Side-chain changes in a minibinder for a cupin protein

The surface covered by the binder has a hydrophobic patch on the target's strands, a short helix beside it, and a more polar stretch toward the end of the chain. The target is a cupin domain-containing protein from Acidimicrobiales, and the binder is a 91-residue minibinder. All structures and effects on binding here are a model's predictions, presumably reasonable but not measured.

Target sequence: MAQHSSLDPQRTFLHLAPGGDAERLDATAPGFWQSLAEHDLDGRLFGVVGMDQDSHWEMHPGGDEVLVGLSGSIQIVLDLGDEAEPATLEAGQMCVVPCGVWHRLVVNEPGQLLFATPGPTTQHRSLTEHTNLRTAAPESSA

Starting binder: MEEVERLIREIFEEMKREIEESGSPSDVPYFVRISVGPHNVFYDPRTGALASSNPVPYPRMPPDEALEVVLAAVRRLAKKEPVLSVERLRQ

A model of the two together, with the target as the first chain:
């Protein structure tokens, strides 16, 4: 059991459970990623990740996501179907990704990103697949 | 569900064989997508990139390690949603 001391959020993630508990997850443990894939985490996953490559398109139907830039420069591109400008997160800046909004992270300068992201219902699409769906979607009638 | 897992294992075994024969994962001309309801689980052997229903970016993984993560993710998602497809998609 970890002592009452500071934690390294790259090595220890938190599951912020709906009831309010902050459950520690050892991100350095053998088999951690398989174990993470095996479980429904119905709260928010909290931690820090290094970003050195652009992400796929993602969408979190479970709630809003909070992202805080700790270093580098990471652009948050929201698929809102208009000319809304992407948010750029540099150190100390924060962004809320709304529930249900497709978004993509574009790395301008590699860095660290603090995340608080709703649990296991995240959906993904590739760049090609997402673009094709937008082209084939009903002509903005919704 | 046994049939879906068998298909996934077969794809990953063929992928591993292709890498061994060519000497490089860069020569695999496809990535894998498993669709479970509204969810996609992706694995690209060229980069080692894996995406699933969990919000945390996975580290890059070789096929053996990725297989176990993919199977775990599909099993969990399939408890609530139907498996719609298991595909190799060329790039």
């Amino acid at each position: 059991m970890a002592q009452h001391s500071s934690l390294d959020p790259q090595r220890t993630f938190l599951h912020l459970a709906p009831g309010g508990d902050a459950e520690r997850l050892d991100a350095t443990a053998p088999g951690f990623w398989q174990s993470l894939a095996e479980h429904d985490l119905d709260g928010r996953l909290f931690g820090v990740v290094g970003m050195d490559q652009d992400s796929h398109w993602e969408m979190h139907p479970g709630g809003d996501e909070v992202l805080v830039g700790l270093s580098g420069s990471i652009q948050i591109v929201l698929d809102l179907g208009d000319e809304a400008e992407p948010a750029t997160l540099e150190a100390g800046q924060m962004c809320v990704v709304p529930c249900g909004v497709w978004h993509r992270l574009v790395v301008n300068e590699p860095g660290q990103l603090l995340f608080a992201t709703p649990g296991p219902t995240t959906q993904h699409r590739s760049l090609t697949e997402h673009t094709n769906l937008r082209t084939a979607a009903p002509e903005s009638s919704a | 569900m046994e049939e879906v897992e068998r298909l996934i294992r077969e794809i990953f075994e063929e992928m591993k064989r292709e890498i061994e024969e060519s000497g490089s994962p860069s020569d695999v001309p496809y990535f894998v997508r498993i669709s479970v309801g509204p969810h996609n689980v992706f694995y690209d052997p060229r980069t080692g990139a894996l995406a699933s229903s969990n919000p945390v970016p996975y580290p890059r993984m070789p096929p053996d390690e990725a297989l176990e993560v993919v199977l775990a993710a599909v099993r969990r998602l399939a408890k609530k949603e139907p498996v719609l497809s298991v595909e190799r998609l060329r790039q």

The binder's long loop, Ser52 to Met61, reaches the hydrophobic patch, where its Val56 meets target Phe13, Trp33, Leu45 and Phe115. The binder's strands lie along the target from Thr121 to Glu129, and its second helix faces target Trp33 to Asp40. Each round alters the parent, meaning the best design so far, which is replaced only when a variant is predicted to bind better.

Round 1 makes P55L and P57M. In terms of binding, the pair is predicted to be a large step backward from the parent. Binder Pro55 rests on target Leu45, Thr117 and Gly119, and binder Pro57 on target Val49. The model cannot place the variant reliably, so its contacts are unknown. Proline restricts the backbone, and these rings may hold the loop in shape.

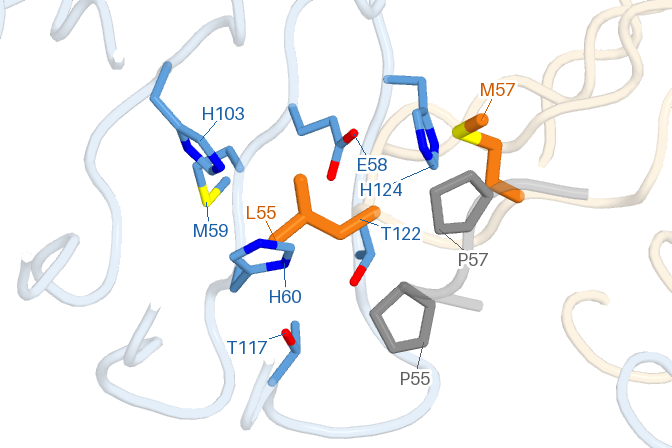
P55L and P57M on the parent's pose near target Thr117, Thr122 and His124, with old side chains gray, new ones orange and target residues blue. Dashes in these pictures mark polar contacts in a single prediction; the text goes by what most predictions agree on, which may be fewer bonds.

Round 2 combines N40E, M61I, E68W and V69S, a set predicted to be strongly unfavorable for binding. In the parent, binder Asn40 hydrogen-bonds to the backbone of target His124, while binder Met61, Glu68 and Val69 cover target Trp33 and Gln34. No dependable complex emerges. Glutamate lacks asparagine's hydrogen-bond donor and serine offers less nonpolar surface than valine, but no single change can be blamed.

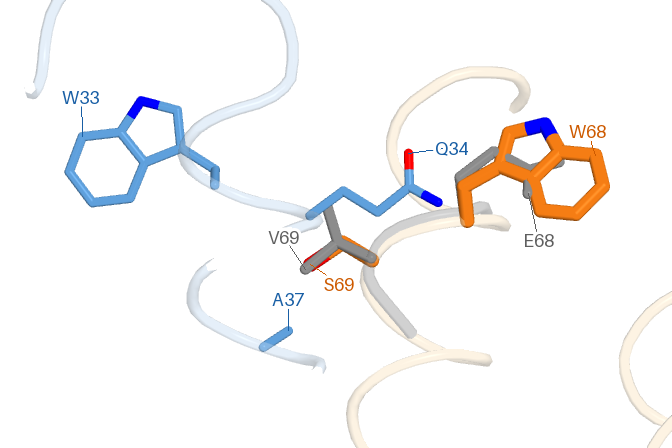
E68W and V69S on the parent's pose, with target Trp33, Gln34 and Ala37.

Round 3 brings R76L and L77P. Engineered into the parent, they are expected to loosen binding greatly. Binder Arg76 hydrogen-bonds to the backbone of target Ala37 and forms a salt bridge with target Asp40, while binder Leu77 has no lasting contact. The variant's position is uncertain. Leucine cannot make arginine's polar bonds, and proline may disrupt the helix, so either could be responsible.

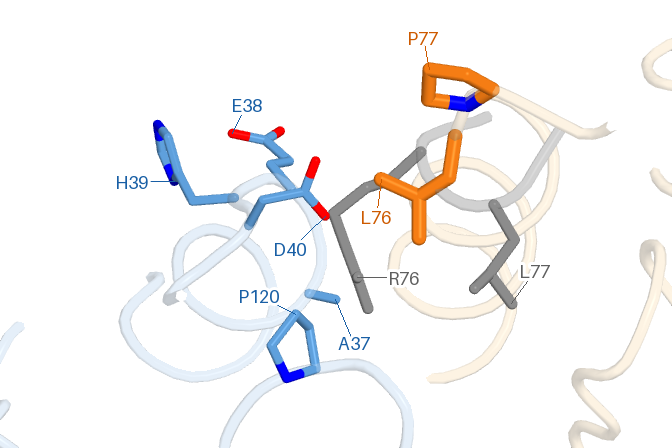
R76L and L77P on the parent's pose, with target Ala37 to Asp40 and Pro120.

Round 4 tries Y58F, and the predicted binding is on par with the parent's. Either ring at this binder loop position lies against target Trp33, which suggests that the tyrosine hydroxyl adds little here. The change is not kept.

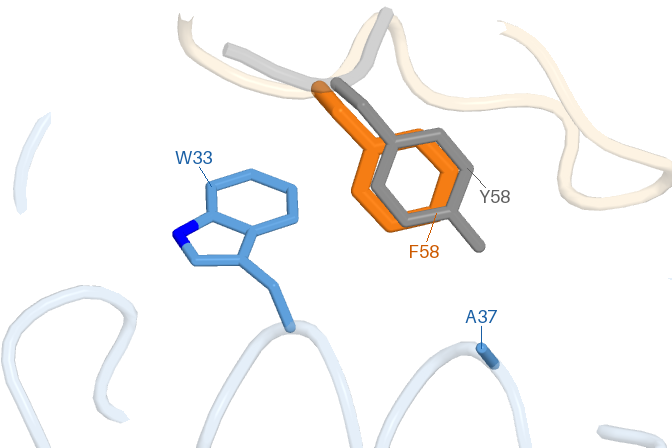
Y58F with target Trp33 and Ala37.

Round 5 makes P57L, A72Y, A73L and K80T. For binding, this is a large computed step backward. Binder Pro57 sits on target Val49 and binder Ala72 on target Ala37 and Glu38, while binder Ala73 and Lys80 only graze the target. The variant finds no trustworthy placement. Larger residues may crowd the facing helices, though the loop also loses a proline.

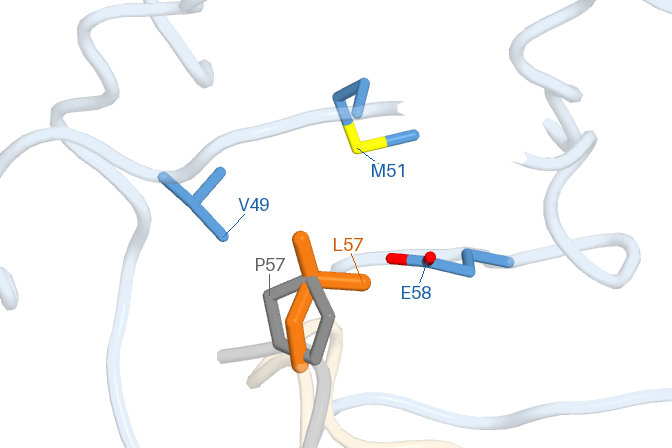
P57L on the parent's pose, with target Val49, Met51 and Glu58.

Round 6 combines R33Y, P38L, R60H and R76Q, which together are predicted to be neutral for binding. Binder Tyr33 replaces the salt bridge to target Glu129 with a hydrogen bond, and binder Leu38 all but leaves target Gln123. Binder His60 keeps the hydrogen bond to target Gln53 but not the salt bridge to target Asp52. Binder Gln76 retains only a contact with target Glu38. Some nonpolar contacts go too, so the contacts do not explain the even result. The parent stays.

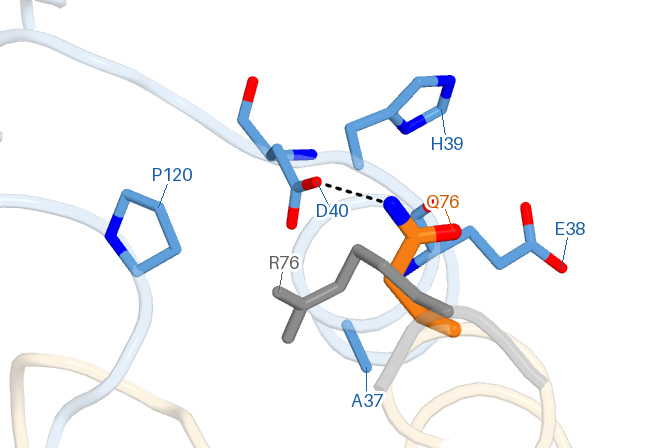
R76Q with target Ala37 to Asp40 and Pro120.

Round 7 introduces S52T, which is expected to preserve the parent's binding. Serine and threonine at this binder loop position both make a backbone hydrogen bond with target His124, and the added methyl group seems to make little difference. The change is set aside.

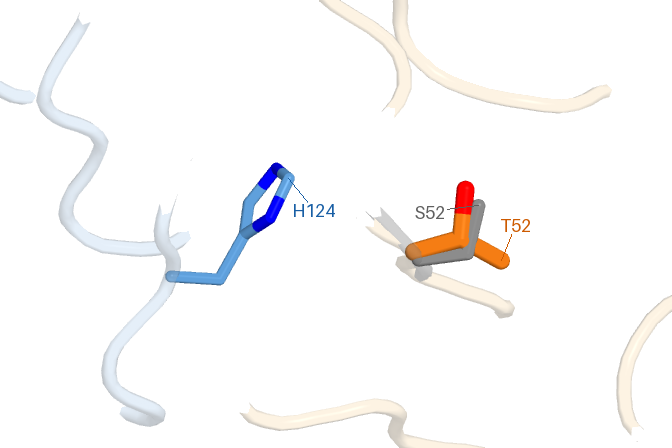
S52T with target His124.

Round 8 tries E68I, and the binder is predicted to be tighter than the parent. This position on the binder's second helix touches target Gln34 before and after, while binder Val69 loses its contact with that residue. Isoleucine may suit the nonpolar part of the glutamine, or removing a charge near the target's acidic helix may help; the contacts do not settle it. This variant becomes the parent.

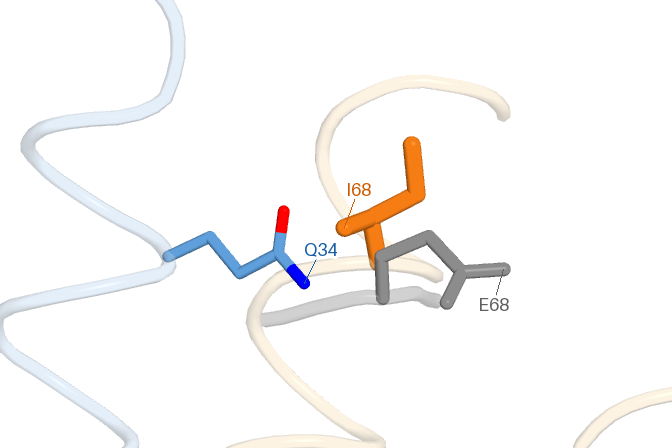
E68I with target Gln34.

Round 9 makes P38V, F42K, Y58P and A72S. In terms of binding, the model puts them far behind the parent. Binder Phe42 lies across target His124, Arg125 and Ser126, and binder Tyr58 against target Trp33. Binder Pro38 and Ala72 touch target Gln123 and Ala37, respectively. No convincing complex is found. Losing aromatic rings from separate parts of the interface is a plausible cause.

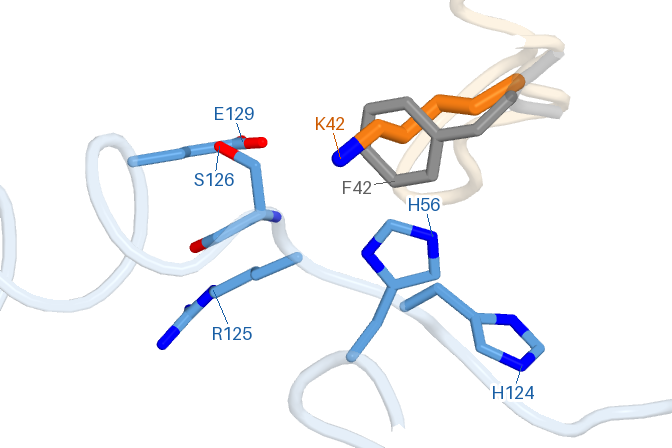
F42K on the parent's pose, with target His56, His124 to Ser126 and Glu129.

Round 10 combines N40W, N54L, P57Y and R76I, predicted to be very unfavorable for binding. Binder Asn40, Asn54 and Arg76 hydrogen-bond to the target backbone at His124, Leu36 and Ala37, respectively, and binder Pro57 touches target Val49 and Met51. The variant cannot be positioned with confidence. Backbone groups need well-placed polar partners, which these bulky replacements probably fail to supply.

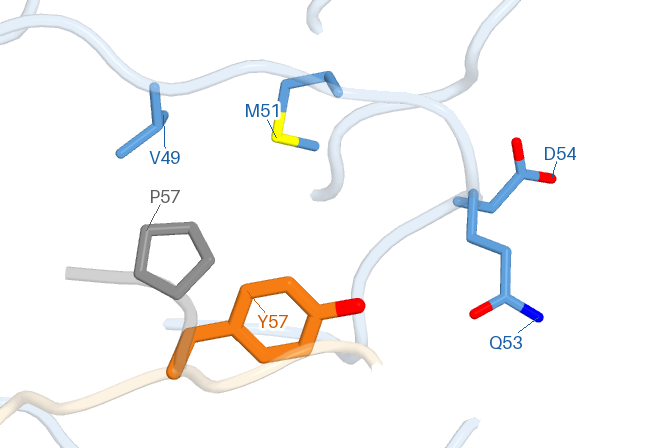
P57Y on the parent's pose, with target Val49, Met51, Gln53 and Asp54.

Round 11 brings F42V, R60D, A73L and R76Q. Built into the parent, they loosen the predicted binding. Binder Val42 touches target Leu127 instead of His124 to Ser126. Binder Asp60 and Gln76 lose the arginines' salt bridges and hydrogen bonds, and Asp60 brings a like charge toward target Asp52. Binder Leu73 gains contact with target Ala37, but the whole binder shifts and its Asn40 loses its bonds to target His124 and Glu129. The added packing apparently cannot compensate.

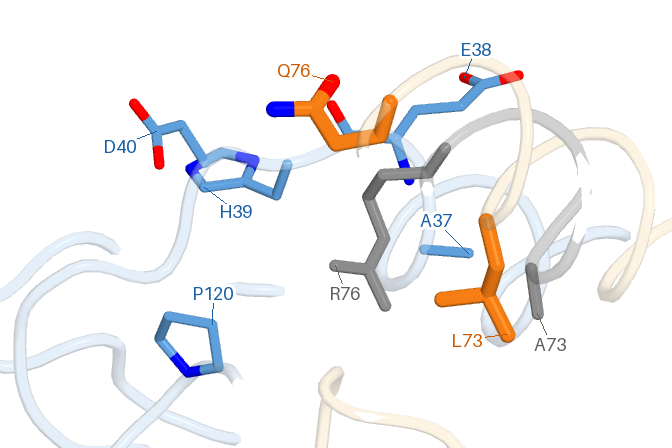
R76Q and A73L with target Ala37 to Asp40 and Pro120.

Round 12 tries P38A and A72R, and the modelled binding is far looser than the parent's. Binder Pro38 touches target Gln123, and binder Ala72 fits against target Ala37 and Glu38. The new arrangement is unresolved. Since Pro38 was replaced in round 6 without net loss, suspicion falls on arginine being too large for position 72, despite the nearby glutamate.

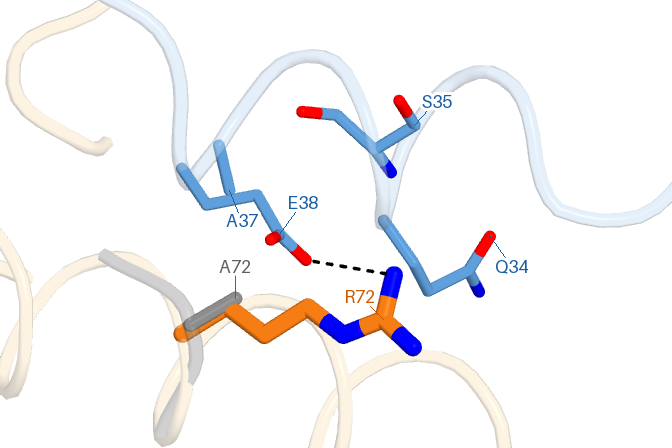
A72R with target Gln34, Ser35, Ala37 and Glu38.

Round 13 makes N54F, a large step backward in predicted binding. Binder Asn54 lies against target Leu36 and hydrogen-bonds to its backbone, and with phenylalanine the model loses confidence in the complex. This change stands alone, so the loss belongs to this position. Despite the nonpolar neighbors, the site seems to need a compact hydrogen-bonding side chain, which also fits N54L in round 10.

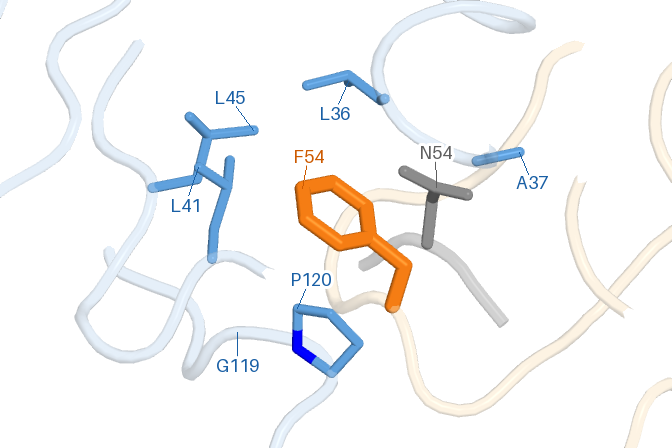
N54F with target Leu36, Ala37, Leu41, Leu45, Gly119 and Pro120.

Round 14 pairs R60Q with R76F, computed to be strongly unfavorable for binding. The binder's arginines form salt bridges with target Asp52 and Asp40, and the variant has no reliable placement. Charge loss alone is an incomplete explanation, because round 6 tolerated histidine and glutamine at these positions. A large nonpolar ring may suit the polar site around binder position 76 especially poorly.

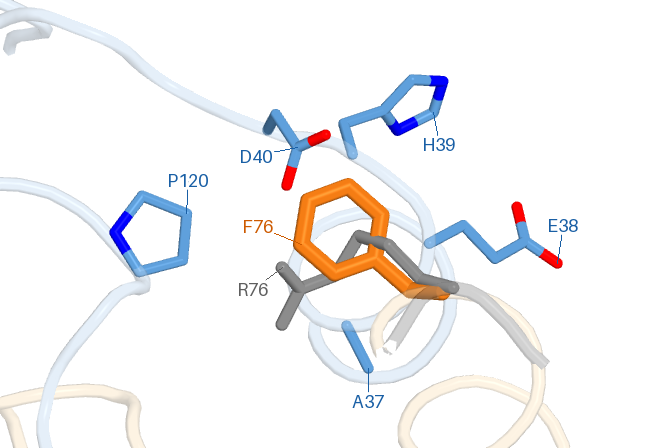
R76F on the parent's pose, with target Ala37 to Asp40 and Pro120.

Round 15 introduces H39K, A51V, R60A and A72R, which are expected to weaken the parent's binding sharply. Binder His39 and Ala51 sit against target Thr121 and His124, binder Arg60 bonds to target Asp52 and Gln53, and binder Ala72 faces the target helix. The complex is again uncertain. A72R recurs from round 12, consistent with crowding, but it is never tested alone.

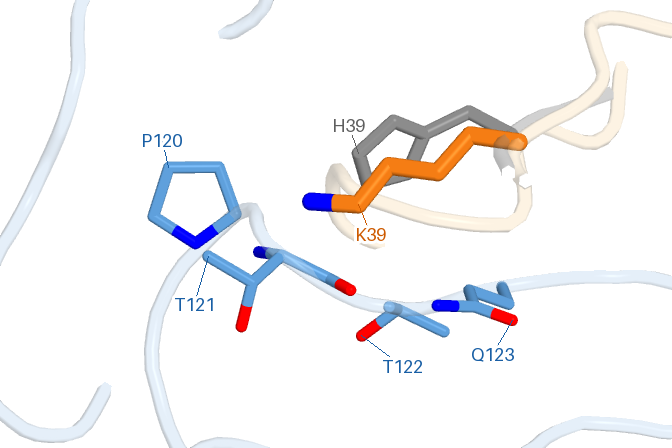
H39K on the parent's pose, with target Pro120 to Gln123.

Round 16 tries R33Q and I68E, and the binder is predicted to hold more tightly than the parent. On the binder's first strand, Gln33 exchanges the salt bridge with target Glu129 for hydrogen bonds to target Ser126 and the backbone of Leu127. Binder Phe31 and Phe42 now reach that leucine, and the restored binder Glu68 still touches target Gln34. This variant, the new parent, differs from the start only by R33Q, so glutamine earns the credit, perhaps by letting this target segment settle differently.

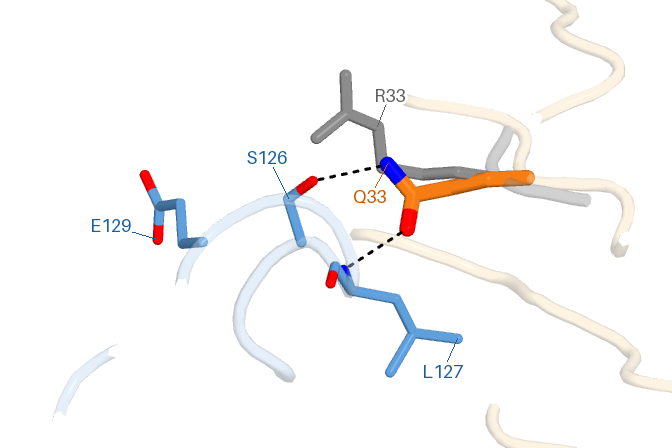
R33Q with target Ser126, Leu127 and Glu129.

Round 17 makes Y58R and P59Y. In terms of binding, they are a major predicted setback. Binder Tyr58 and Pro59 both lie against target Trp33, and the variant yields no credible arrangement. Putting a charge in place of one ring and enlarging the other probably spoils the loop's fit around the tryptophan.

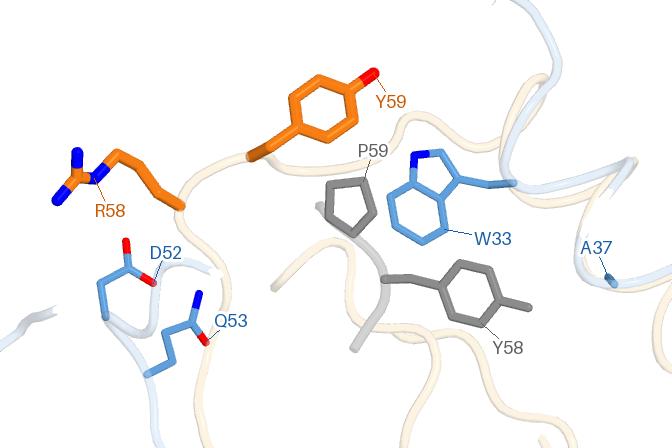
Y58R and P59Y on the parent's pose, with target Trp33, Ala37, Asp52 and Gln53.

Round 18 pairs F42Y with V69L, predicted to be highly unfavorable for binding. Binder Tyr42 gains a hydrogen bond to target His56 and still touches His124, but leaves Leu127. Binder Leu69 meets target Trp33 and Gln34 as valine did. Meanwhile binder Met61, Glu68 and Arg76 lose contact with target Trp33, Gln34 and Asp40, respectively. The longer leucine may nudge the helix away, though the two changes cannot be separated.

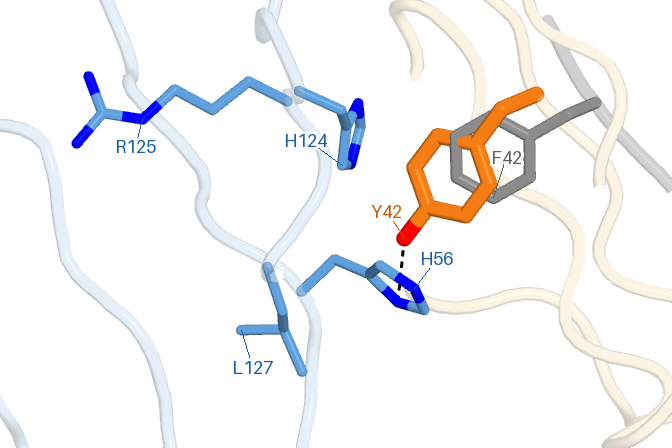
F42Y with target His56, His124, Arg125 and Leu127.

Round 19 brings F31L, R46Q, S52T and Y58F. Engineered into the parent, they are predicted to tighten binding greatly. Binder Phe58 extends its reach from target Trp33 to Leu36 and Ala37. Binder Leu31 leaves target Leu127, binder Thr52 loses the backbone bond with target His124, and binder position 46 stays clear of the target. Binder Gln33 gives up its hydrogen bonds, while binder Asn40 regains target Glu129 and binder Phe42 regains target Arg125 and Ser126. S52T and Y58F were each neutral in the starting design, so the gain can be assigned only to the combination, which is kept.

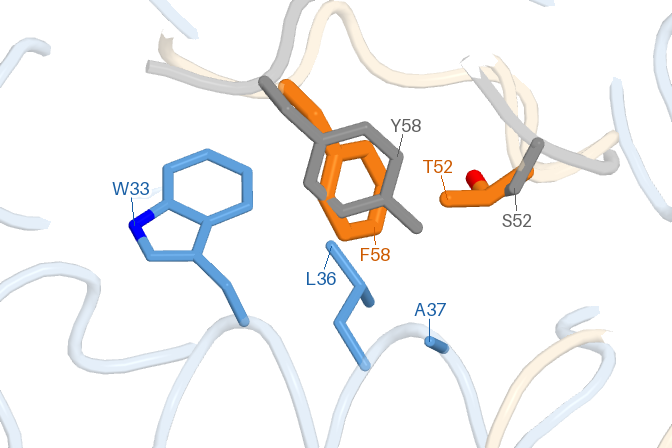
Y58F and S52T with target Trp33, Leu36 and Ala37.

The best design overall is this one, carrying F31L, R33Q, R46Q, S52T and Y58F. Its interface is modelled with confidence, and it is predicted to bind far better than the start.

Final binder: MEEVERLIREIFEEMKREIEESGSPSDVPYLVQISVGPHNVFYDPQTGALATSNPVPFPRMPPDEALEVVLAAVRRLAKKEPVLSVERLRQ

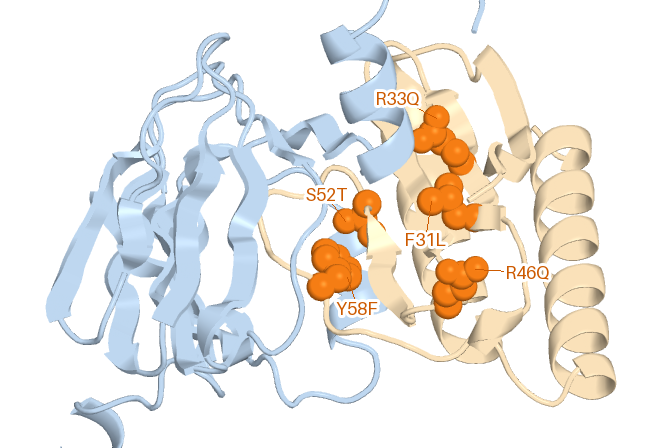
The final complex, with the target pale blue, the binder pale orange and side chains that differ from the start as orange spheres.

For this target, the predictions favor a nonpolar binder loop, with Pro55, Val56 and Pro57 on the hydrophobic patch and an aromatic residue at 58, Pro59 and Met61 around target Trp33. They favor polar side chains that reach the target backbone, most clearly binder Asn54, along with Asn40 and Arg76. On the binder's strands, they favor Phe42 over target His124 and glutamine over arginine at 33. Binder position 60 appears to want a polar partner for target Gln53, and positions 69 and 72 small nonpolar residues against the target helix.

The predictions argue against replacing the loop prolines, crowding that helix, or putting large hydrophobic groups at binder positions 54 and 76. Most of this evidence comes from combined changes, so it supports the overall pattern more firmly than any one residue.